The target was an ABC transporter substrate-binding protein from Hyphomicrobiales.

Target sequence: MAIRTNFMLRAGISLLALTFAAPAFAHPHVFAEARLDVNTDGNGNVASLHHVWRFDDLFSSTVLVEFDKNQDLALDQAELDEVASVVHGSLADFNYFQLVTRDGKDVPMQAPERLIADFVDNQLIILFESKPETPLPLTGKIAFGVYDPTFYTAIDFIEDSYMTVNSLPAGCTNSVVRPDPDEAIAQNQQTLTDAFFDDPTGNDMSKIFATRLELTCSKDS

Starting minibinder sequence: MNFDDRAKDIFPFDDDTYWPVFKDGIPLMLSKDPDDPEAREEAIRQLGLTEEELDELYDYLEEKYGR

All structures and effects on binding described here were computed rather than measured.

Round 1 changed the binder's tyrosine 18 to lysine, and the variant underperformed the starting design in silico. Tyr18, on the second strand, had rested against the target's Val120. With lysine, the binder could not be placed reliably, so the start remained the current lead.

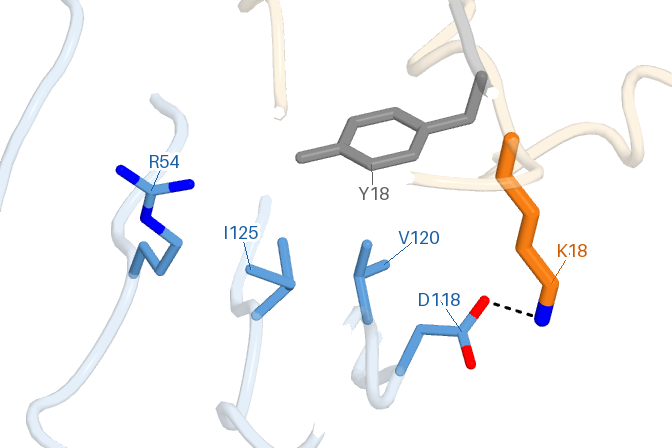
Tyrosine 18 to lysine, with the old side chain gray, the new one orange, and target residues Arg54, Asp118, Val120 and Ile125 blue. Throughout, dashed lines are the polar contacts of just the one model drawn; a bond that most other predictions lack is treated as absent in the text.

In round 2, aspartate 9 to valine was predicted to improve binding and was carried forward. Neither side chain at this first-strand position touched the target steadily. However, the binder shifted: its Lys8 gained a hydrogen bond to target Asn39, and its Phe11 gained a backbone hydrogen bond to target Arg35 and contact with Tyr162. Valine suits strands better than aspartate does, so it may have helped position its neighbors.

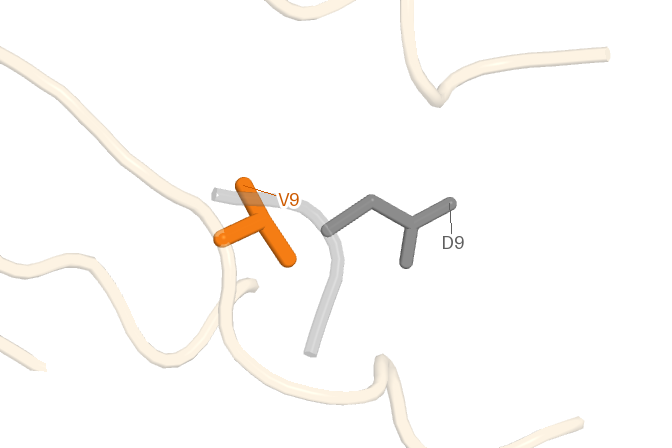
Aspartate 9 to valine, with no target residue near enough to show.

Round 3 combined isoleucine 26 to glutamine with methionine 29 to tryptophan, giving a far poorer predicted binder. On the third strand, Ile26 had grazed target Arg114, while Met29 lay against target Asp118, Ile125 and Leu127. No dependable complex emerged, and either the added polarity or the added bulk could have been responsible.

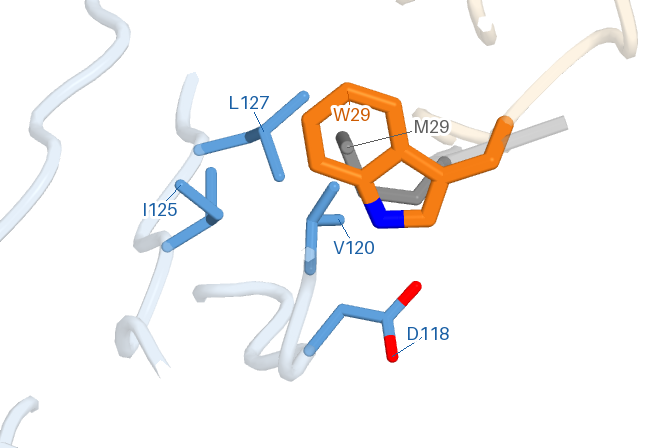
Methionine 29 to tryptophan, beside target Asp118, Val120, Ile125 and Leu127.

Methionine 29 to tyrosine and arginine 45 to tryptophan, paired in round 4, were predicted to impair binding. Tyr29 kept methionine's partners and added target Val120, but the binder's Phe13 lost target Ile125. Position 45, in the first helix, made no lasting contact in either form. The tyrosine ring may have disturbed nearby packing, though neither change was tested alone.

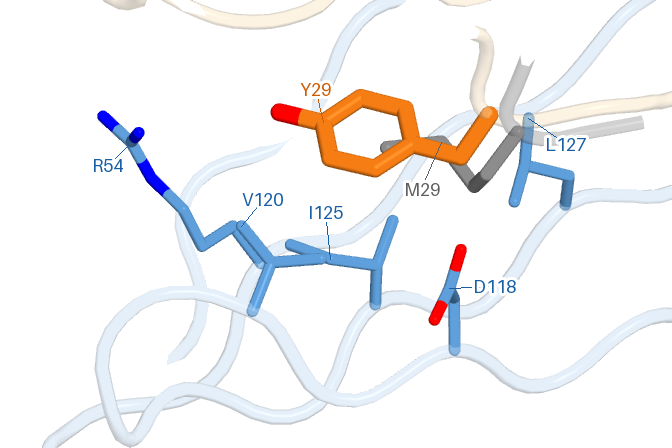
Methionine 29 to tyrosine, near target Asp118, Val120, Ile125 and Leu127.

Round 5 tried tyrosine 18 to lysine again, and it outperformed the current lead in silico. Tyrosine had only brushed target Asp118 and Val120, whereas the positively charged lysine formed a salt bridge with Asp118. The change was kept. Only Val9 distinguished this variant from that of round 1, suggesting that the shifted binder had brought the charges within reach.

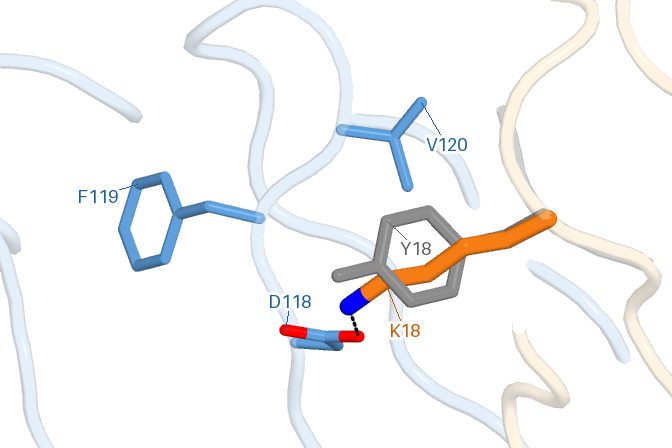
Tyrosine 18 to lysine, beside target Asp118, Phe119 and Val120.

With lysine 8 to arginine in round 6, the design was predicted to bind about as well, and lysine stayed. Both first-strand side chains formed a salt bridge with target Asp37. Arginine exchanged hydrogen bonds to target Asn39 and His50 for bonding and packing with Asn166, apparently an even trade.

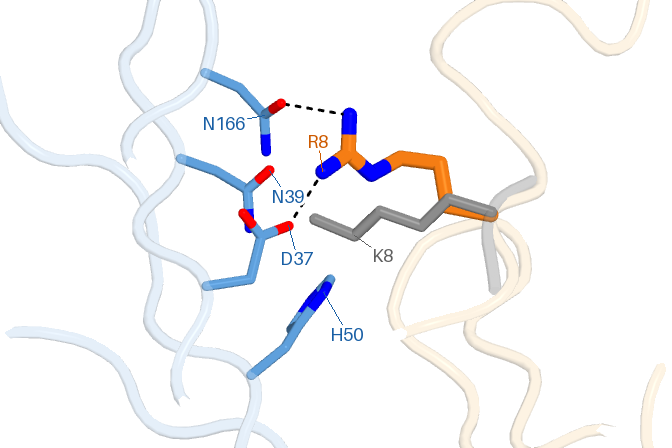
Lysine 8 to arginine, among target Asp37, Asn39, His50 and Asn166.

Round 7 changed lysine 18 to methionine and leucine 28 to arginine, and the variant was predicted to bind far worse. Its placement on the target was uncertain. Methionine could not maintain the salt bridge to target Asp118, and arginine put a charge where the third strand's Leu28 had lightly touched target Leu127. Their effects could not be separated.

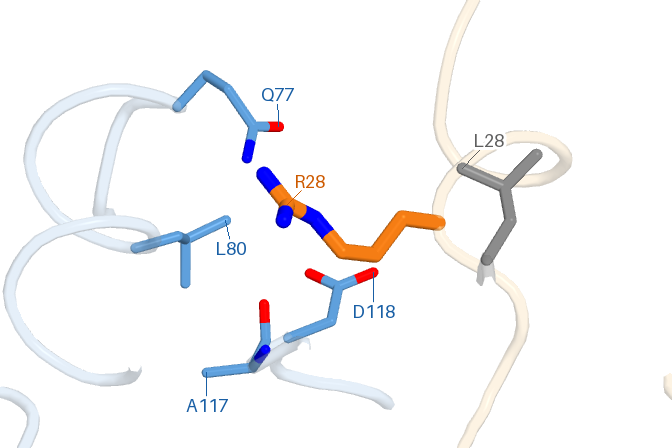
Leucine 28 to arginine, overlaid on the earlier design's pose, with target Gln77, Leu80, Ala117 and Asp118.

In round 8, isoleucine 10 to valine and phenylalanine 11 to glutamate produced a better predicted binder, which became the current lead. In this binder loop, Val10 still met target Arg35, Asp37 and Val52. Glu11 retained the backbone hydrogen bond to Arg35 but gave up phenylalanine's contacts with target Ser161, Tyr162 and Thr164.

Nearby, the binder's Pro12 gained a backbone hydrogen bond to Arg35 and its Phe13 traded target Ile125 for Glu33, although its Lys8 lost the Asp37 salt bridge and His50 hydrogen bond. The loop may have settled more favorably around Arg35, but neither change could be credited individually.

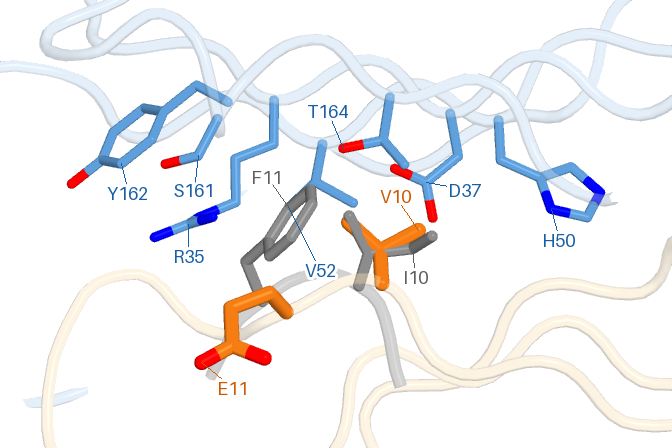
Isoleucine 10 to valine and phenylalanine 11 to glutamate, near target Arg35, Asp37, Val52 and Tyr162.

Proline 20 to valine underperformed in silico in round 9. The second strand's Pro20 had sat against target Val52; valine instead met target Leu127, with the binder docked differently. Proline's rigid ring may have maintained a backbone shape that fitted this surface.

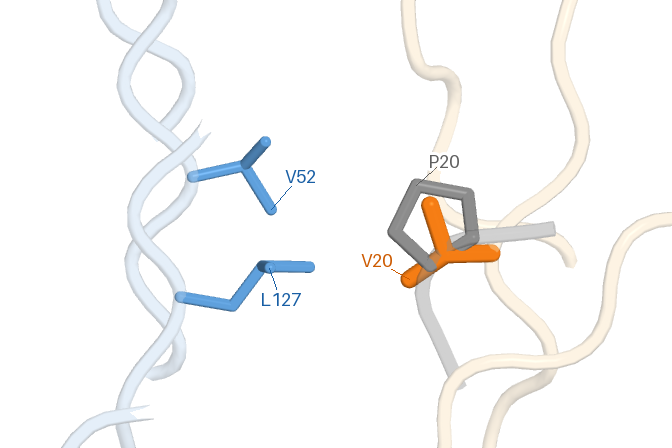
Proline 20 to valine, beside target Val52 and Leu127.

Round 10, valine 9 to asparagine, was predicted to impair binding greatly. Both residues only skimmed target Asp37, so direct contact explained little. Among other rearrangements, the salt bridge to target Arg54 passed from the binder's Asp14 to its Asp16. Asparagine, like the original aspartate, favors strands less than valine does, which again suggested a structural role.

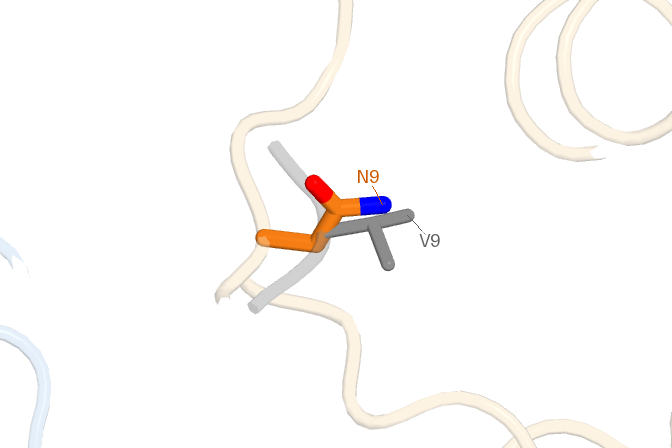
Valine 9 to asparagine, with no target residue close enough to draw.

Round 11 paired phenylalanine 13 to tyrosine with leucine 28 to glutamate, and the result underperformed by a wide margin in silico. The binder's loop residue Phe13 had nestled among target Glu33, Ala34, Arg35, Val52, Trp53, Arg54 and Tyr162, while its Leu28 grazed target Ile116 and Leu127. No reliable arrangement was found. A hydroxyl in a snug site or a charge beside nonpolar residues could each have been costly.

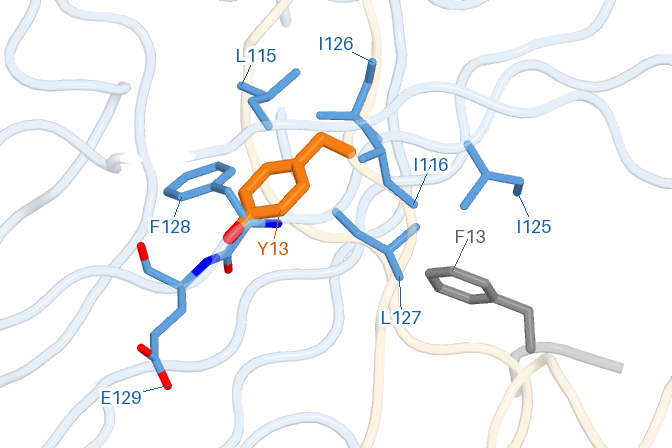
Phenylalanine 13 to tyrosine, overlaid on the earlier design's pose, with target Ile116, Ile125, Leu127 and Phe128.

In round 12, phenylalanine 13 to glutamine made a far poorer predicted binder. The ring's extensive packing gave way to a hydrogen bond with target Glu33, and the binder also lost the links from its Pro12 to target Arg35 and its Asp14 to target Arg54. The ring therefore appeared to anchor the loop in a way a flexible polar side chain could not.

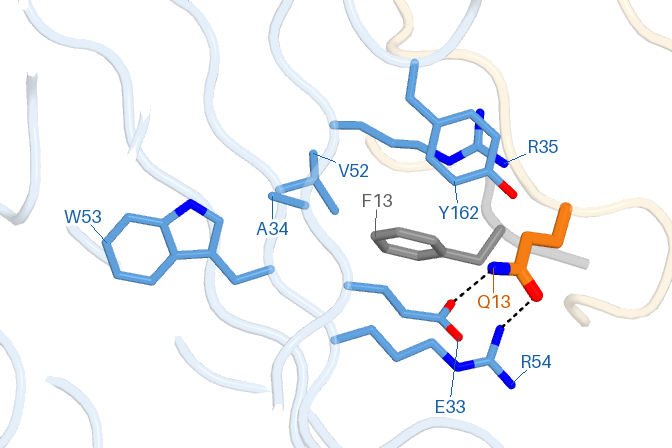
Phenylalanine 13 to glutamine, among target Glu33, Arg35, Val52, Trp53, Arg54 and Tyr162.

Phenylalanine 22 to histidine and leucine 28 to phenylalanine, in round 13, were predicted to impair binding severely. On the second strand, Phe22 had covered target His50, Val52, Leu127, Phe128 and Glu129, whereas the binder's Leu28 was peripheral. The variant had no trustworthy placement. Histidine's smaller, more polar ring may have suited that patch poorly, but extra bulk at position 28 could also have contributed.

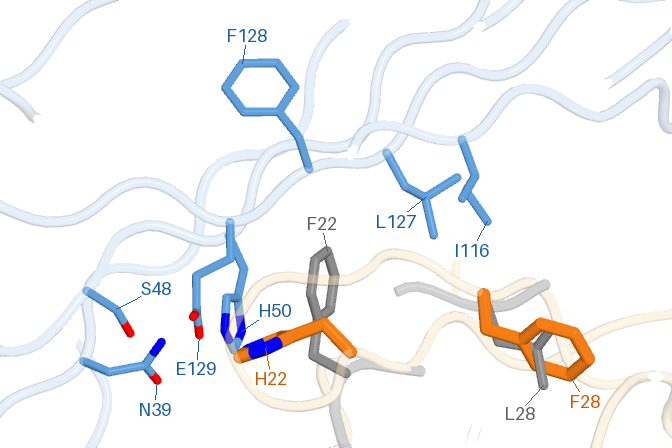
Phenylalanine 22 to histidine and leucine 28 to phenylalanine, overlaid on the earlier design's pose, with target His50, Ile116, Leu127 and Glu129.

Round 14 changed isoleucine 26 to threonine, and the design was predicted to bind much worse. The complex became uncertain, which Ile26's faint contact with target Arg114 did not explain. Since both residues suit strands, isoleucine's greater nonpolar bulk may have supported the binder's own fold.

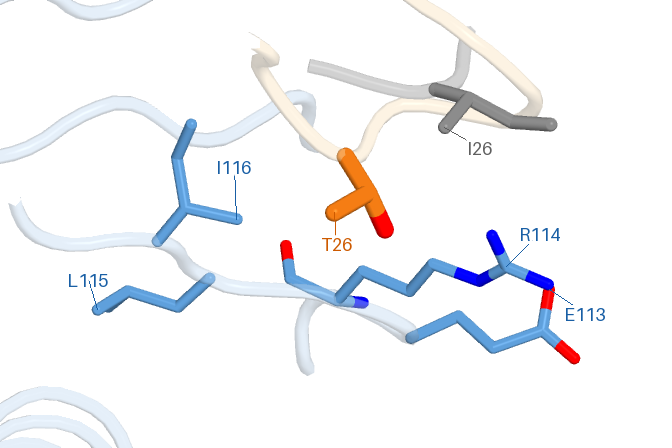
Isoleucine 26 to threonine, overlaid on the earlier design's pose, with target Glu113, Arg114, Leu115 and Ile116.

In round 15, phenylalanine 22 to alanine underperformed heavily in silico. A methyl group could hardly cover the patch around target Val52 and Leu127, and no convincing complex formed in the prediction. Made alone, this change pointed to the ring as another anchor.

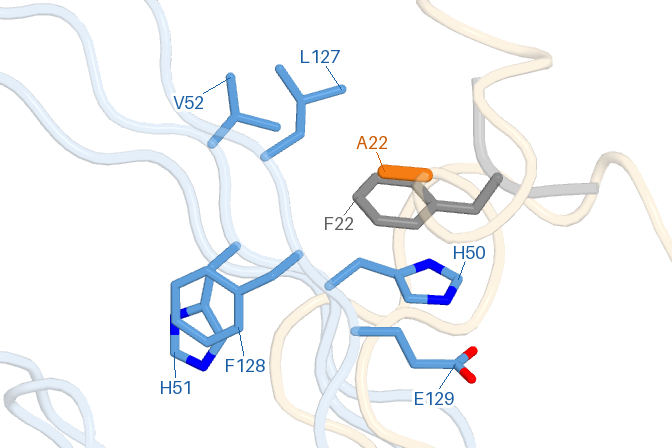
Phenylalanine 22 to alanine, overlaid on the earlier design's pose, with target His50, Val52, Leu127, Phe128 and Glu129.

Round 16 returned lysine 18 to tyrosine, giving a comparable predicted binder, so lysine was retained. Packing against target Val120 replaced the salt bridge to target Asp118. With Val10 and Glu11 now in the binder, the two interactions seemed roughly interchangeable.

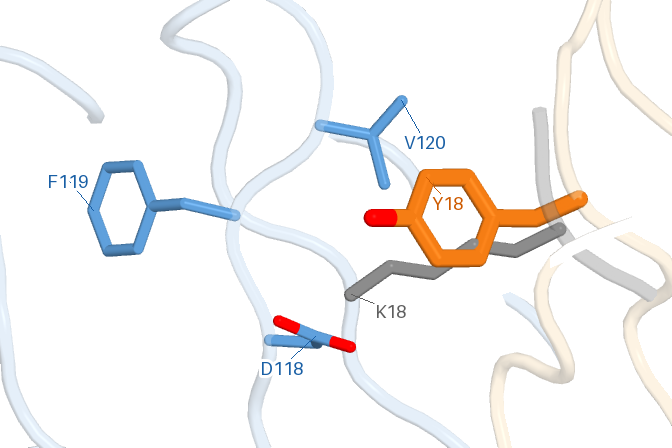
Lysine 18 to tyrosine, beside target Asp118, Phe119 and Val120.

Round 17 combined glutamate 11 to aspartate with aspartate 16 to alanine, and the variant was predicted to bind far worse. In the binder's loop, Asp11 added a salt bridge to target Arg35, and Ala16 removed a negative charge near target Asp121, both seemingly favorable. However, position 16 loosened from target Val120, the binder's Phe13 traded target Ala34 and Tyr162 for Ile125, and its Asp15 replaced Asp14 opposite target Arg54. This rearrangement, from either change, may have outweighed the gains.

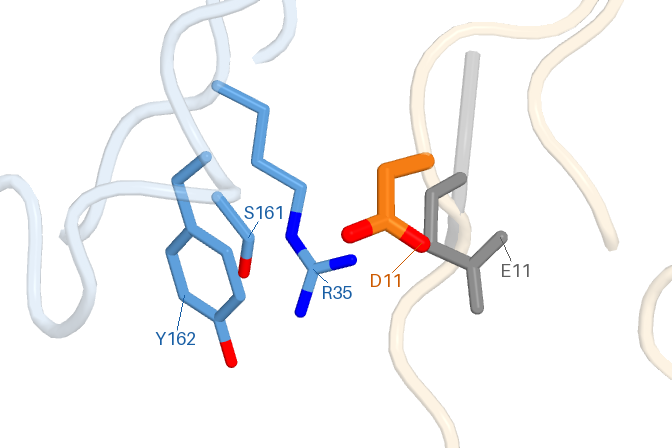
Glutamate 11 to aspartate, near target Arg35, Ser161 and Tyr162.

The best design overall came from round 8 and was a far better predicted binder than the start. It carried aspartate 9 to valine, isoleucine 10 to valine, phenylalanine 11 to glutamate and tyrosine 18 to lysine.

Final sequence: MNFDDRAKVVEPFDDDTKWPVFKDGIPLMLSKDPDDPEAREEAIRQLGLTEEELDELYDYLEEKYGR

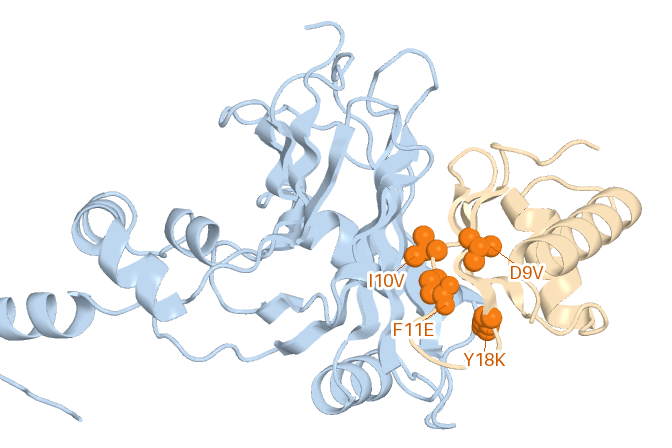
The final complex, with the target pale blue, the binder pale orange and side chains differing from the start as orange spheres.

The predictions favored a binder anchored by phenylalanines: Phe13 among target Arg35, Val52, Arg54 and Tyr162, and Phe22 over target His50, Val52 and Leu127. The binder's Val10, Pro20, Pro27 and Met29 extended this nonpolar packing. Its backbone at positions 11 and 12 bonded to target Arg35, while its Asp14 and Lys18 paired with target Arg54 and Asp118, although tyrosine served about as well at 18 in the final setting. Nonpolar, strand-favoring Val9 and Ile26 were preferred in the binder despite scant target contact.

The predictions disfavored replacing the anchors with small or polar side chains, putting polar residues at 9 or 26, and exchanging Pro20 for valine. Large rings at 29, replacements of Leu28, and shorter side chains at 11 and 16 also warranted caution, though these were tested only in paired changes.